Q: The target is the flagellar assembly factor FliW from Sediminibacillus: MKIQTKYIGSVEVDQNETIEFPQGIPGFNAEREFILLDFPENPVFQIMQSVKNQQLAFIVTNPFHFRSDYDIDLDRSLVETLEIQQEGDVVILSILSLKDPFEKSTMNLQAPIVVNMTKRKGKQFITNKKDYSTREPLIAAASSKEKED

The starting minibinder is: QKFKRLNLLNGITKEQHKAKFLKAKTVLKRFLARRKALFEAGELSEEARKALIRQGKFNLETLKALKKGFIESFGFDEDDEELFDLDLEDEDQ

Predicted structure:
């Protein structure tokens, strides 16, 4: 099928690749179908594009590439809602705010997106396990300092 | 059969991180080669030229960030040195 996207024009996608968000995304509860698209020329990032709303897209990345000590729990309700059966089903994505200069870019570590790639279901949830921010530096010279007691 | 809860202590393996870095490095090398050819052709608007420079900087800083994240997660040894050799042209820097 062909969809219109916010950043990369019209894209041909396989309907089997869509990810269902049964409860939408906070602030966009009517948007329940998204697709992950490659970010142009940079495979570290992806675009999570609403299938139905061209203007709704998020730039996302796997936060574990940038924060080795990132620590989250998926509670039982989330595991059941997403039908997660094994750890290998799970991908974690953080929504980015890309800035110029790039060093000012931030990621939302407080409210990650969890995707079951096997069942293709996702949800954004709020973690309270640590004092994470919605605007954590993507590149942080001080990230090792945050590990101090 | 459902998990009671899931803790994600190892969100990415060493092999997954290496694969992502290698893919990003390969894509950047291709991008820089194409950009060089476009600059030499001399048909770009000033806006298009600036956009390609910004893209190159963005991609290079991404690779540097991945390298930093890898070292913090897995350390850095002799086997990893060849992977992270960026042998890239920085002429626009």
């Amino acid at each position: 099928m062909k969809i219109q996207t916010k950043y990369i024009g019209s894209v041909e996608v396989d309907q089997n690749e869509t990810i269902e968000f049964p409860q939408g995304i906070p602030g966009f509860n009517a948007e329940r179908e998204f697709i992950l698209l490659d970010f142009p020329e940079n495979p570290v990032f992806q675009i999570m594009q609403s299938v139905k709303n061209q203007q709704l897209a998020f730039i996302v990345t796997n936060p574990f590439h940038f924060r080795s000590d990132y620590d989250i729990d998926l509670d039982r309700s989330l595991v059941e809602t997403l039908e997660i059966q094994q750890e290998g089903d799970v991908v974690i994505l953080s929504i980015l705010s890309l800035k110029d200069p790039f060093e000012k870019s931030t990621m939302n570590l407080q409210a990650p997106i969890v995707v079951n790639m096997t069942k293709r279901k996702g949800k954004q949830f709020i973690t309270n396990k640590k004092d994470y921010s919605t605007r954590e530096p993507l590149i942080a010279a001080a990230s090792s300092k945050e590990k101090e007691d | 059969q459902k998990f009671k809860r899931l803790n994600l202590l190892n969100g990415i393996t060493k092999e997954q991180h290496k694969a992502k870095f290698l893919k990003a490095k390969t894509v950047l090398k291709r991008f820089l080669a194409r950009r060089k050819a476009l600059f030499e052709a001399g048909e770009l608007s000033e806006e298009a030229r600036k956009a390609l420079i910004r893209q190159g900087k963005f991609n290079l800083e991404t690779l540097k960030a991945l390298k930093k994240g890898f070292i913090e997660s897995f350390g850095f040894d002799e086997d990893d040195e060849e992977l992270f050799d960026l042998d890239l042209e920085d002429e626009d820097q």

A: Every structure and outcome here is a model's prediction, plausible but unverified by experiment.

Q: What does K2->P/V27->W do to the binder?

A: It scores above the start and becomes the parent sequence. W27, in the first helix, lies against the target's E41 and P43 as valine did, and its broad ring may cover them better. P2 makes no lasting contact, but the two changes' effects cannot be separated.

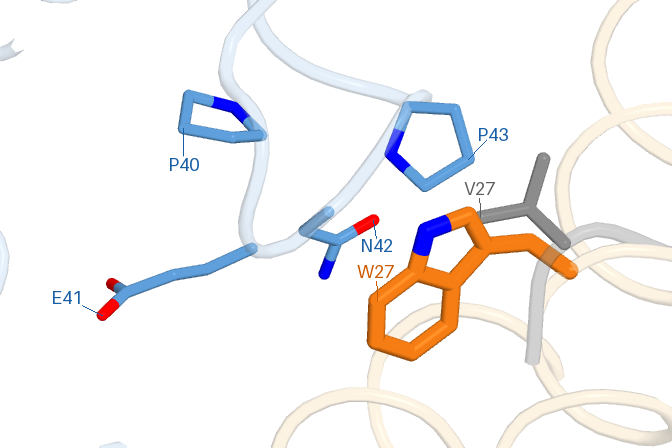
V27->W beside target E41 and P43, with the old side chain gray, the new one orange and target residues blue. Here and below, any dashes link polar atoms that lie close in one sampled model; a bond that most other predictions lack is treated as absent in the text.

Q: What about T62->V/L66->V, in the second helix?

A: This candidate scores below the parent sequence. Valine lacks the hydroxyl that T62 uses to hydrogen-bond with target N42, and the shorter V66 no longer reaches target H65. Either loss could matter.

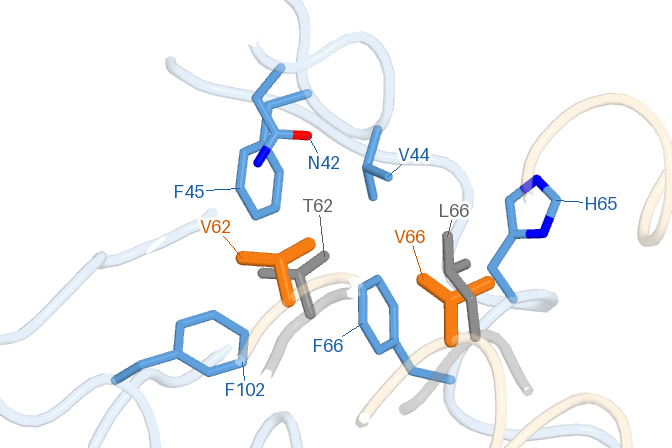
T62->V/L66->V among target N42, V44, H65 and F66.

Q: And L6->I/K64->A?

A: It also scores below. I6 keeps its backbone bond to target L74 and adds contact with V79, while binder position 64 stays off the interface. Binder K4 loses its backbone bond to target R76, so the branched isoleucine may shift the N-terminal loop.

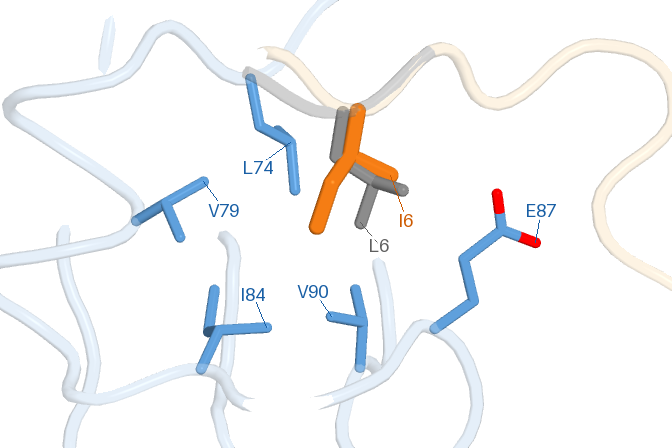
L6->I near target L74, V79 and E87.

Q: How does Q1->N/K4->L/T62->V fare?

A: Far below the parent sequence. The hydrogen bond from position 62 to target N42 disappears again, and the binder's loop loses its links to target R76 and D73. Two disturbed sites may explain the larger drop.

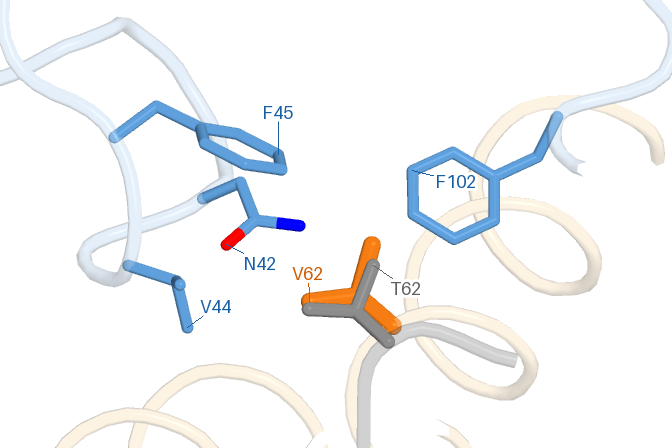
T62->V beside target N42, V44, F45 and F102.

Q: What happens with F3->Y/L8->Y?

A: The candidate scores far below. Y3 leaves target I84, and Y8 abandons the hydrophobic patch of target I72, L74 and I92 for E87 and V90. Several of the loop's backbone bonds go too, suggesting that the tyrosines dislodge it.

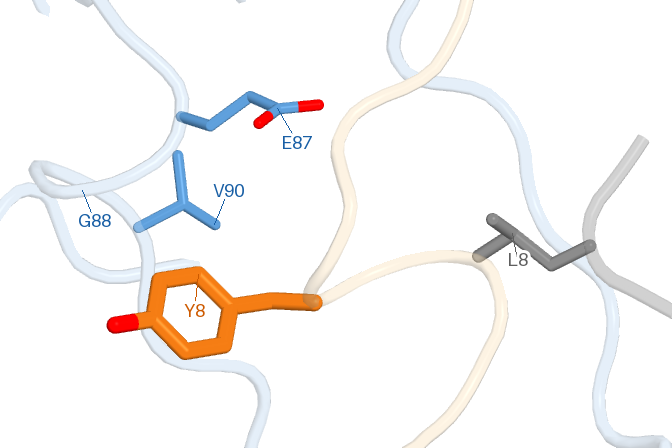
L8->Y near target E87 and V90, with the old binder overlaid on the new pose.

Q: And G11->R/H17->F?

A: That scores below the parent sequence. R11 reaches target F64 and E87 but gives up glycine's backbone bond to N62. F17 still touches target H65, without histidine's ability to hydrogen-bond to it. The new contacts apparently do not compensate.

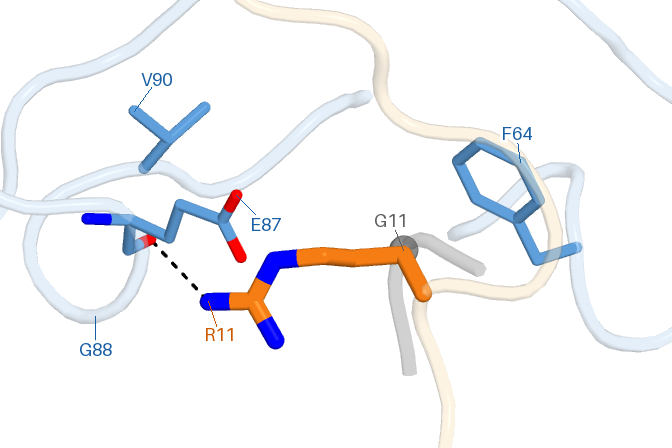
G11->R near target F64 and E87.

Q: Where does R5->P/I12->L/K64->R land?

A: Far below. Proline removes the salt bridge from binder R5 to target D73 and restricts the loop's backbone, a plausible cost. L12 keeps isoleucine's contacts with target F64 and H65 and adds N62, while binder R64 has no steady partner.

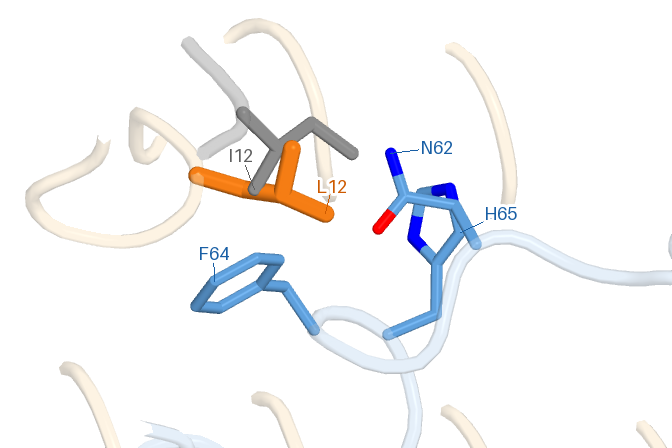
I12->L against target N62, F64 and H65.

Q: What about F58->N/L66->V/S73->N?

A: It scores level with the parent sequence, which stays. Binder F58 lies against target F39, E41, N42, F45 and F102, whereas asparagine keeps only F102. V66 loses target H65, while the binder's N73 and E72 engage target S68. Those gains may offset the losses, or the large ring may contribute little.

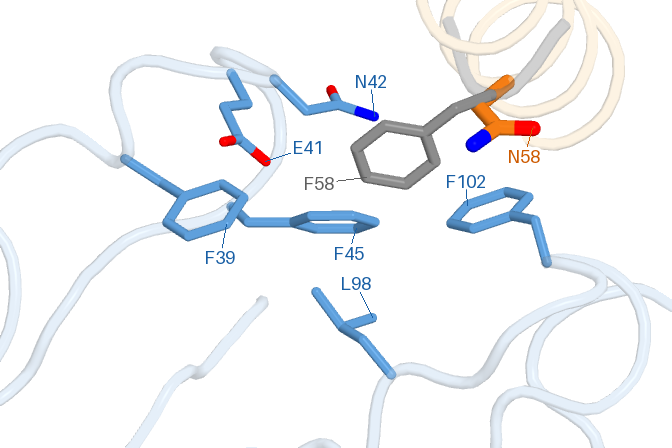
F58->N near target F39, F45 and F102.

Q: And L8->G/F58->N/E61->L?

A: This candidate scores above and becomes the new parent sequence. G8 only grazes the target, but binder L9 now occupies the patch of target I72, L74 and I92, with a backbone bond to I72. N58 again keeps only target F102. L61 meets target F102 and E103, replacing an acid near E103 with a hydrophobic side chain that suits the aromatic ring. No single change can be credited.

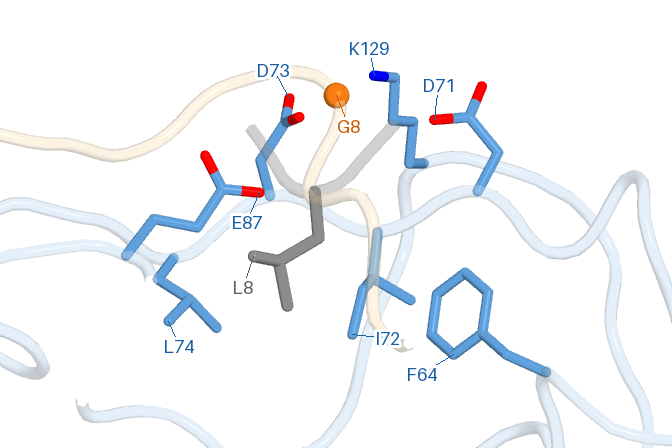
L8->G near target I72, D73 and L74.

Q: What does L9->K/N59->Q do?

A: It scores about even with the parent sequence and is not kept. Charged K9 leaves the hydrophobic patch, while binder F3 and K4 pick up target L74, perhaps compensating. Q59 trades a hydrogen bond to target E41's backbone for one to N42.

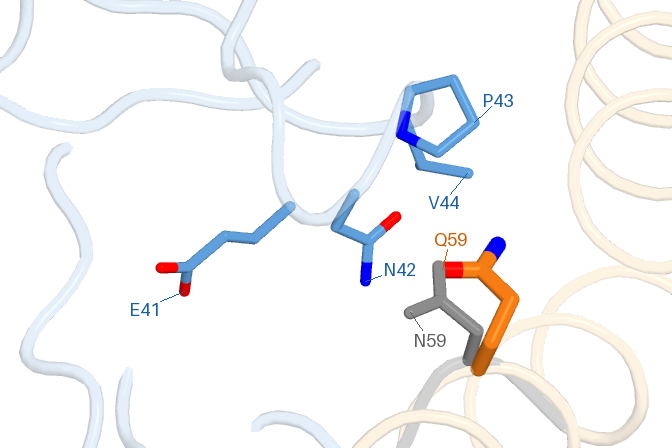
N59->Q beside target E41 and N42.

Q: How about K4->G/K20->E/E72->D?

A: Level again, so the parent sequence stands. G4 makes a backbone bond to target L74, and binder L6 moves onto target I72 and I92. E20 rests on target H65 as lysine did, despite the reversed charge. The shorter D72 loses the hydrogen bond to target S68.

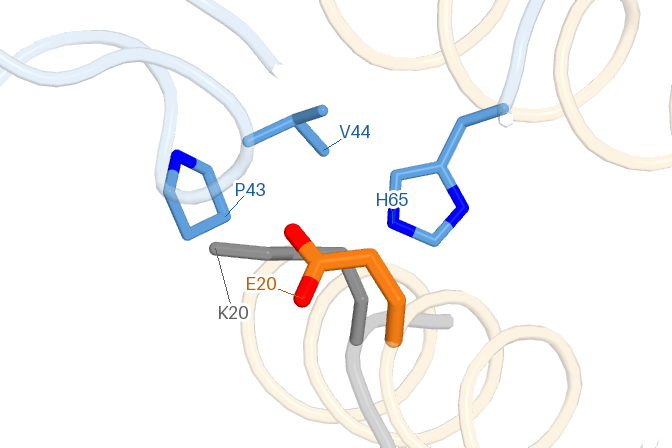
K20->E near target V44 and H65.

Q: And N7->H/G11->H/N59->R?

A: The result scores far below. H7 finds no partner, and H11 loses the backbone bond to target N62. R59 bonds to the backbone of target P40 and E41, but binder Q55 loses its own bond to E41. Added bulk at 11 or 59 may be unsettling these contacts.

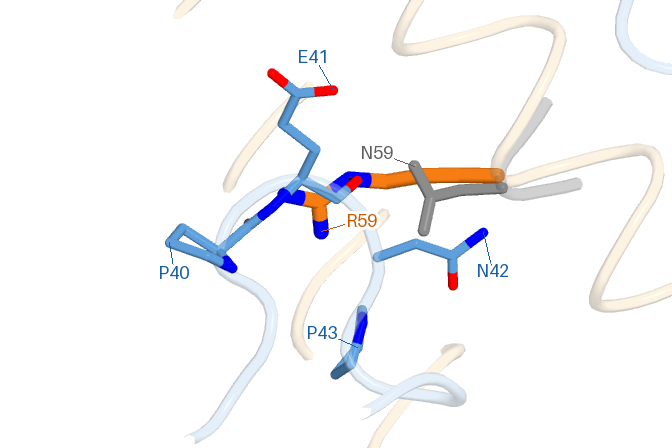
N59->R beside target P40 and E41.

Q: What comes of F3->W/L6->F/N7->S?

A: It scores on a par with the parent sequence and is set aside. W3 moves from target V79, I84 and Q86 to R76, and F6 takes over the vacated surface while keeping L74. One ring seems to substitute for another. S7 only brushes the target.

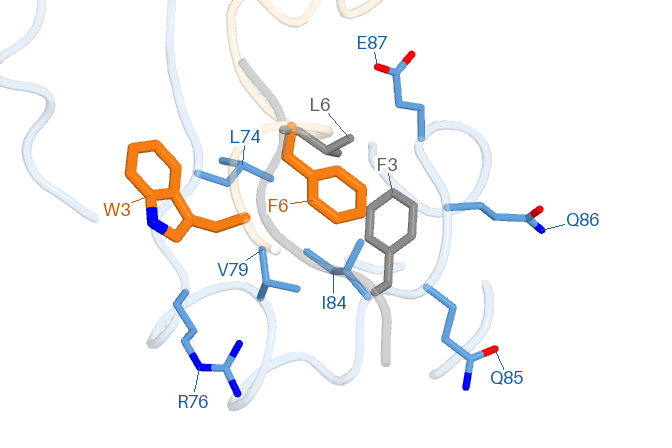
F3->W/L6->F near target L74, R76, V79 and I84, with the old binder overlaid on the new pose.

Q: And N7->H/I12->V/W27->R?

A: This one scores below. H7 touches target D73, and the smaller V12 retains target F64 and H65. R27 forms a salt bridge with target D38 but leaves E41. Losing tryptophan's flat face or trimming position 12 could be the cost.

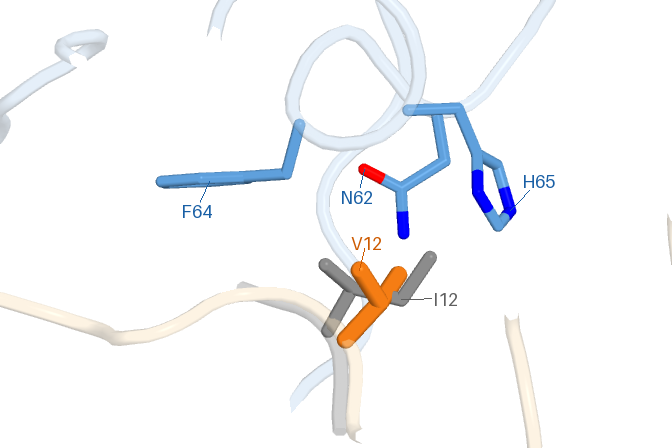
I12->V against target F64 and H65.

Q: How does N7->E/K20->Y/E72->K compare?

A: It scores far below the parent sequence. E7 puts an acid against target D73, which may repel it. K72 loses the hydrogen bond to target S68, and binder G11 loses its bond to target N62. Y20 gains a bond to target V44's backbone, apparently too little to help.

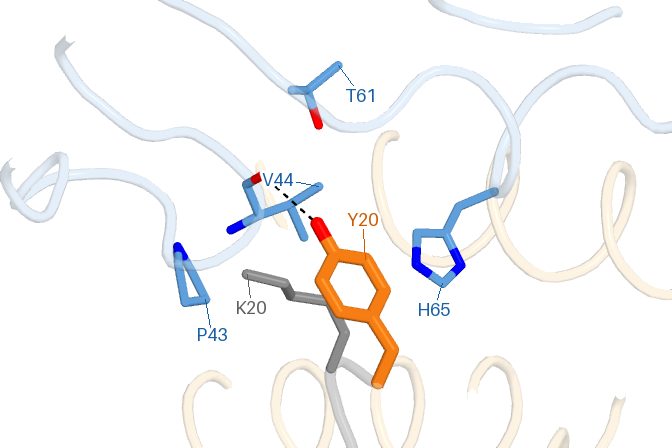
K20->Y near target V44 and H65.

Q: What about W27->V/N58->F?

A: Restoring these two starting residues scores below. V27 still meets target E41 and P43, and F58 regains target F39, N42 and F45. However, the binder's Q55, T62 and E72 lose contacts with target E41, F66 and S68, respectively. The helices may sit better with W27 and N58 together.

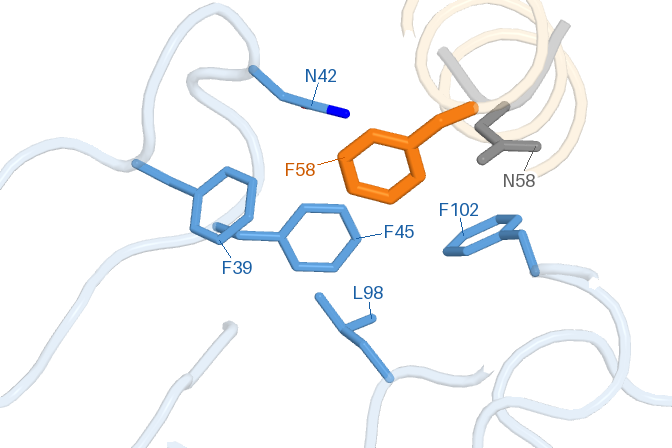
N58->F among target F39, F45, L98 and F102.

Q: And L9->F/H17->S/L66->M?

A: It scores level and is not carried forward. F9 keeps the backbone bond to target I72 and exchanges L74 for V90, while M66 preserves leucine's contacts with target V44, H65 and F66. S17 loses the hydrogen bond to target H65, which suggests that bond is dispensable here.

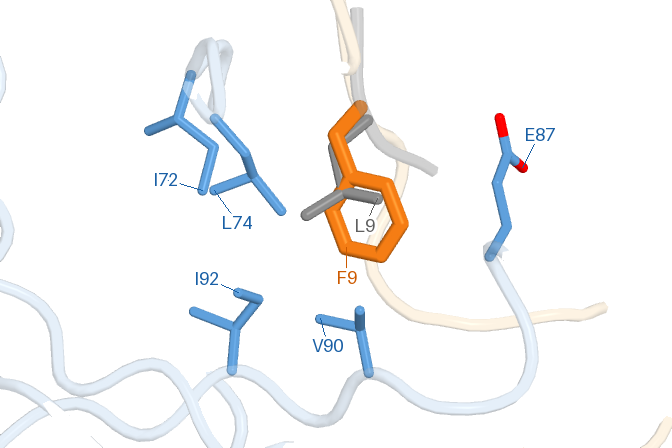
L9->F near target I72, V90 and I92.

Q: Which design is best overall?

A: The one carrying K2->P/L8->G/V27->W/F58->N/E61->L, which scores far above the start and has a confidently predicted interface: QPFKRLNGLNGITKEQHKAKFLKAKTWLKRFLARRKALFEAGELSEEARKALIRQGKNNLLTLKALKKGFIESFGFDEDDEELFDLDLEDEDQ

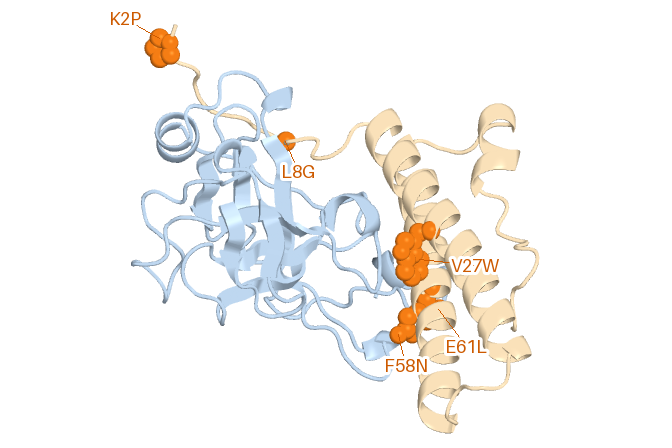
The final complex, with the target pale blue, the binder pale orange and side chains that differ from the start as orange spheres.

Q: What does this target want from a binder?

A: The predictions favor a loop that hydrogen-bonds to the target's backbone around I72 and L74 and brings hydrophobic side chains to I72, L74, V79 and I92. Binder F3, L6 and L9 supply them, though neighbors can trade roles. G11 bonds to target N62, and I12 covers target F64 and H65.

In the helices, they favor tryptophan at 27 over target E41 and P43, polar Q55 and N59 at target E41's backbone, and T62's hydroxyl at target N42. N58 and L61 suit target F102, while leucine or methionine at 66 spans target V44, H65 and F66. Binder E72 adds a hydrogen bond to target S68.

They count against valine at 62, bulky residues at 11, tyrosines at 3 and 8, proline at 5 and an acid facing target D73. Each appears only alongside other changes, so these cautions are inferences.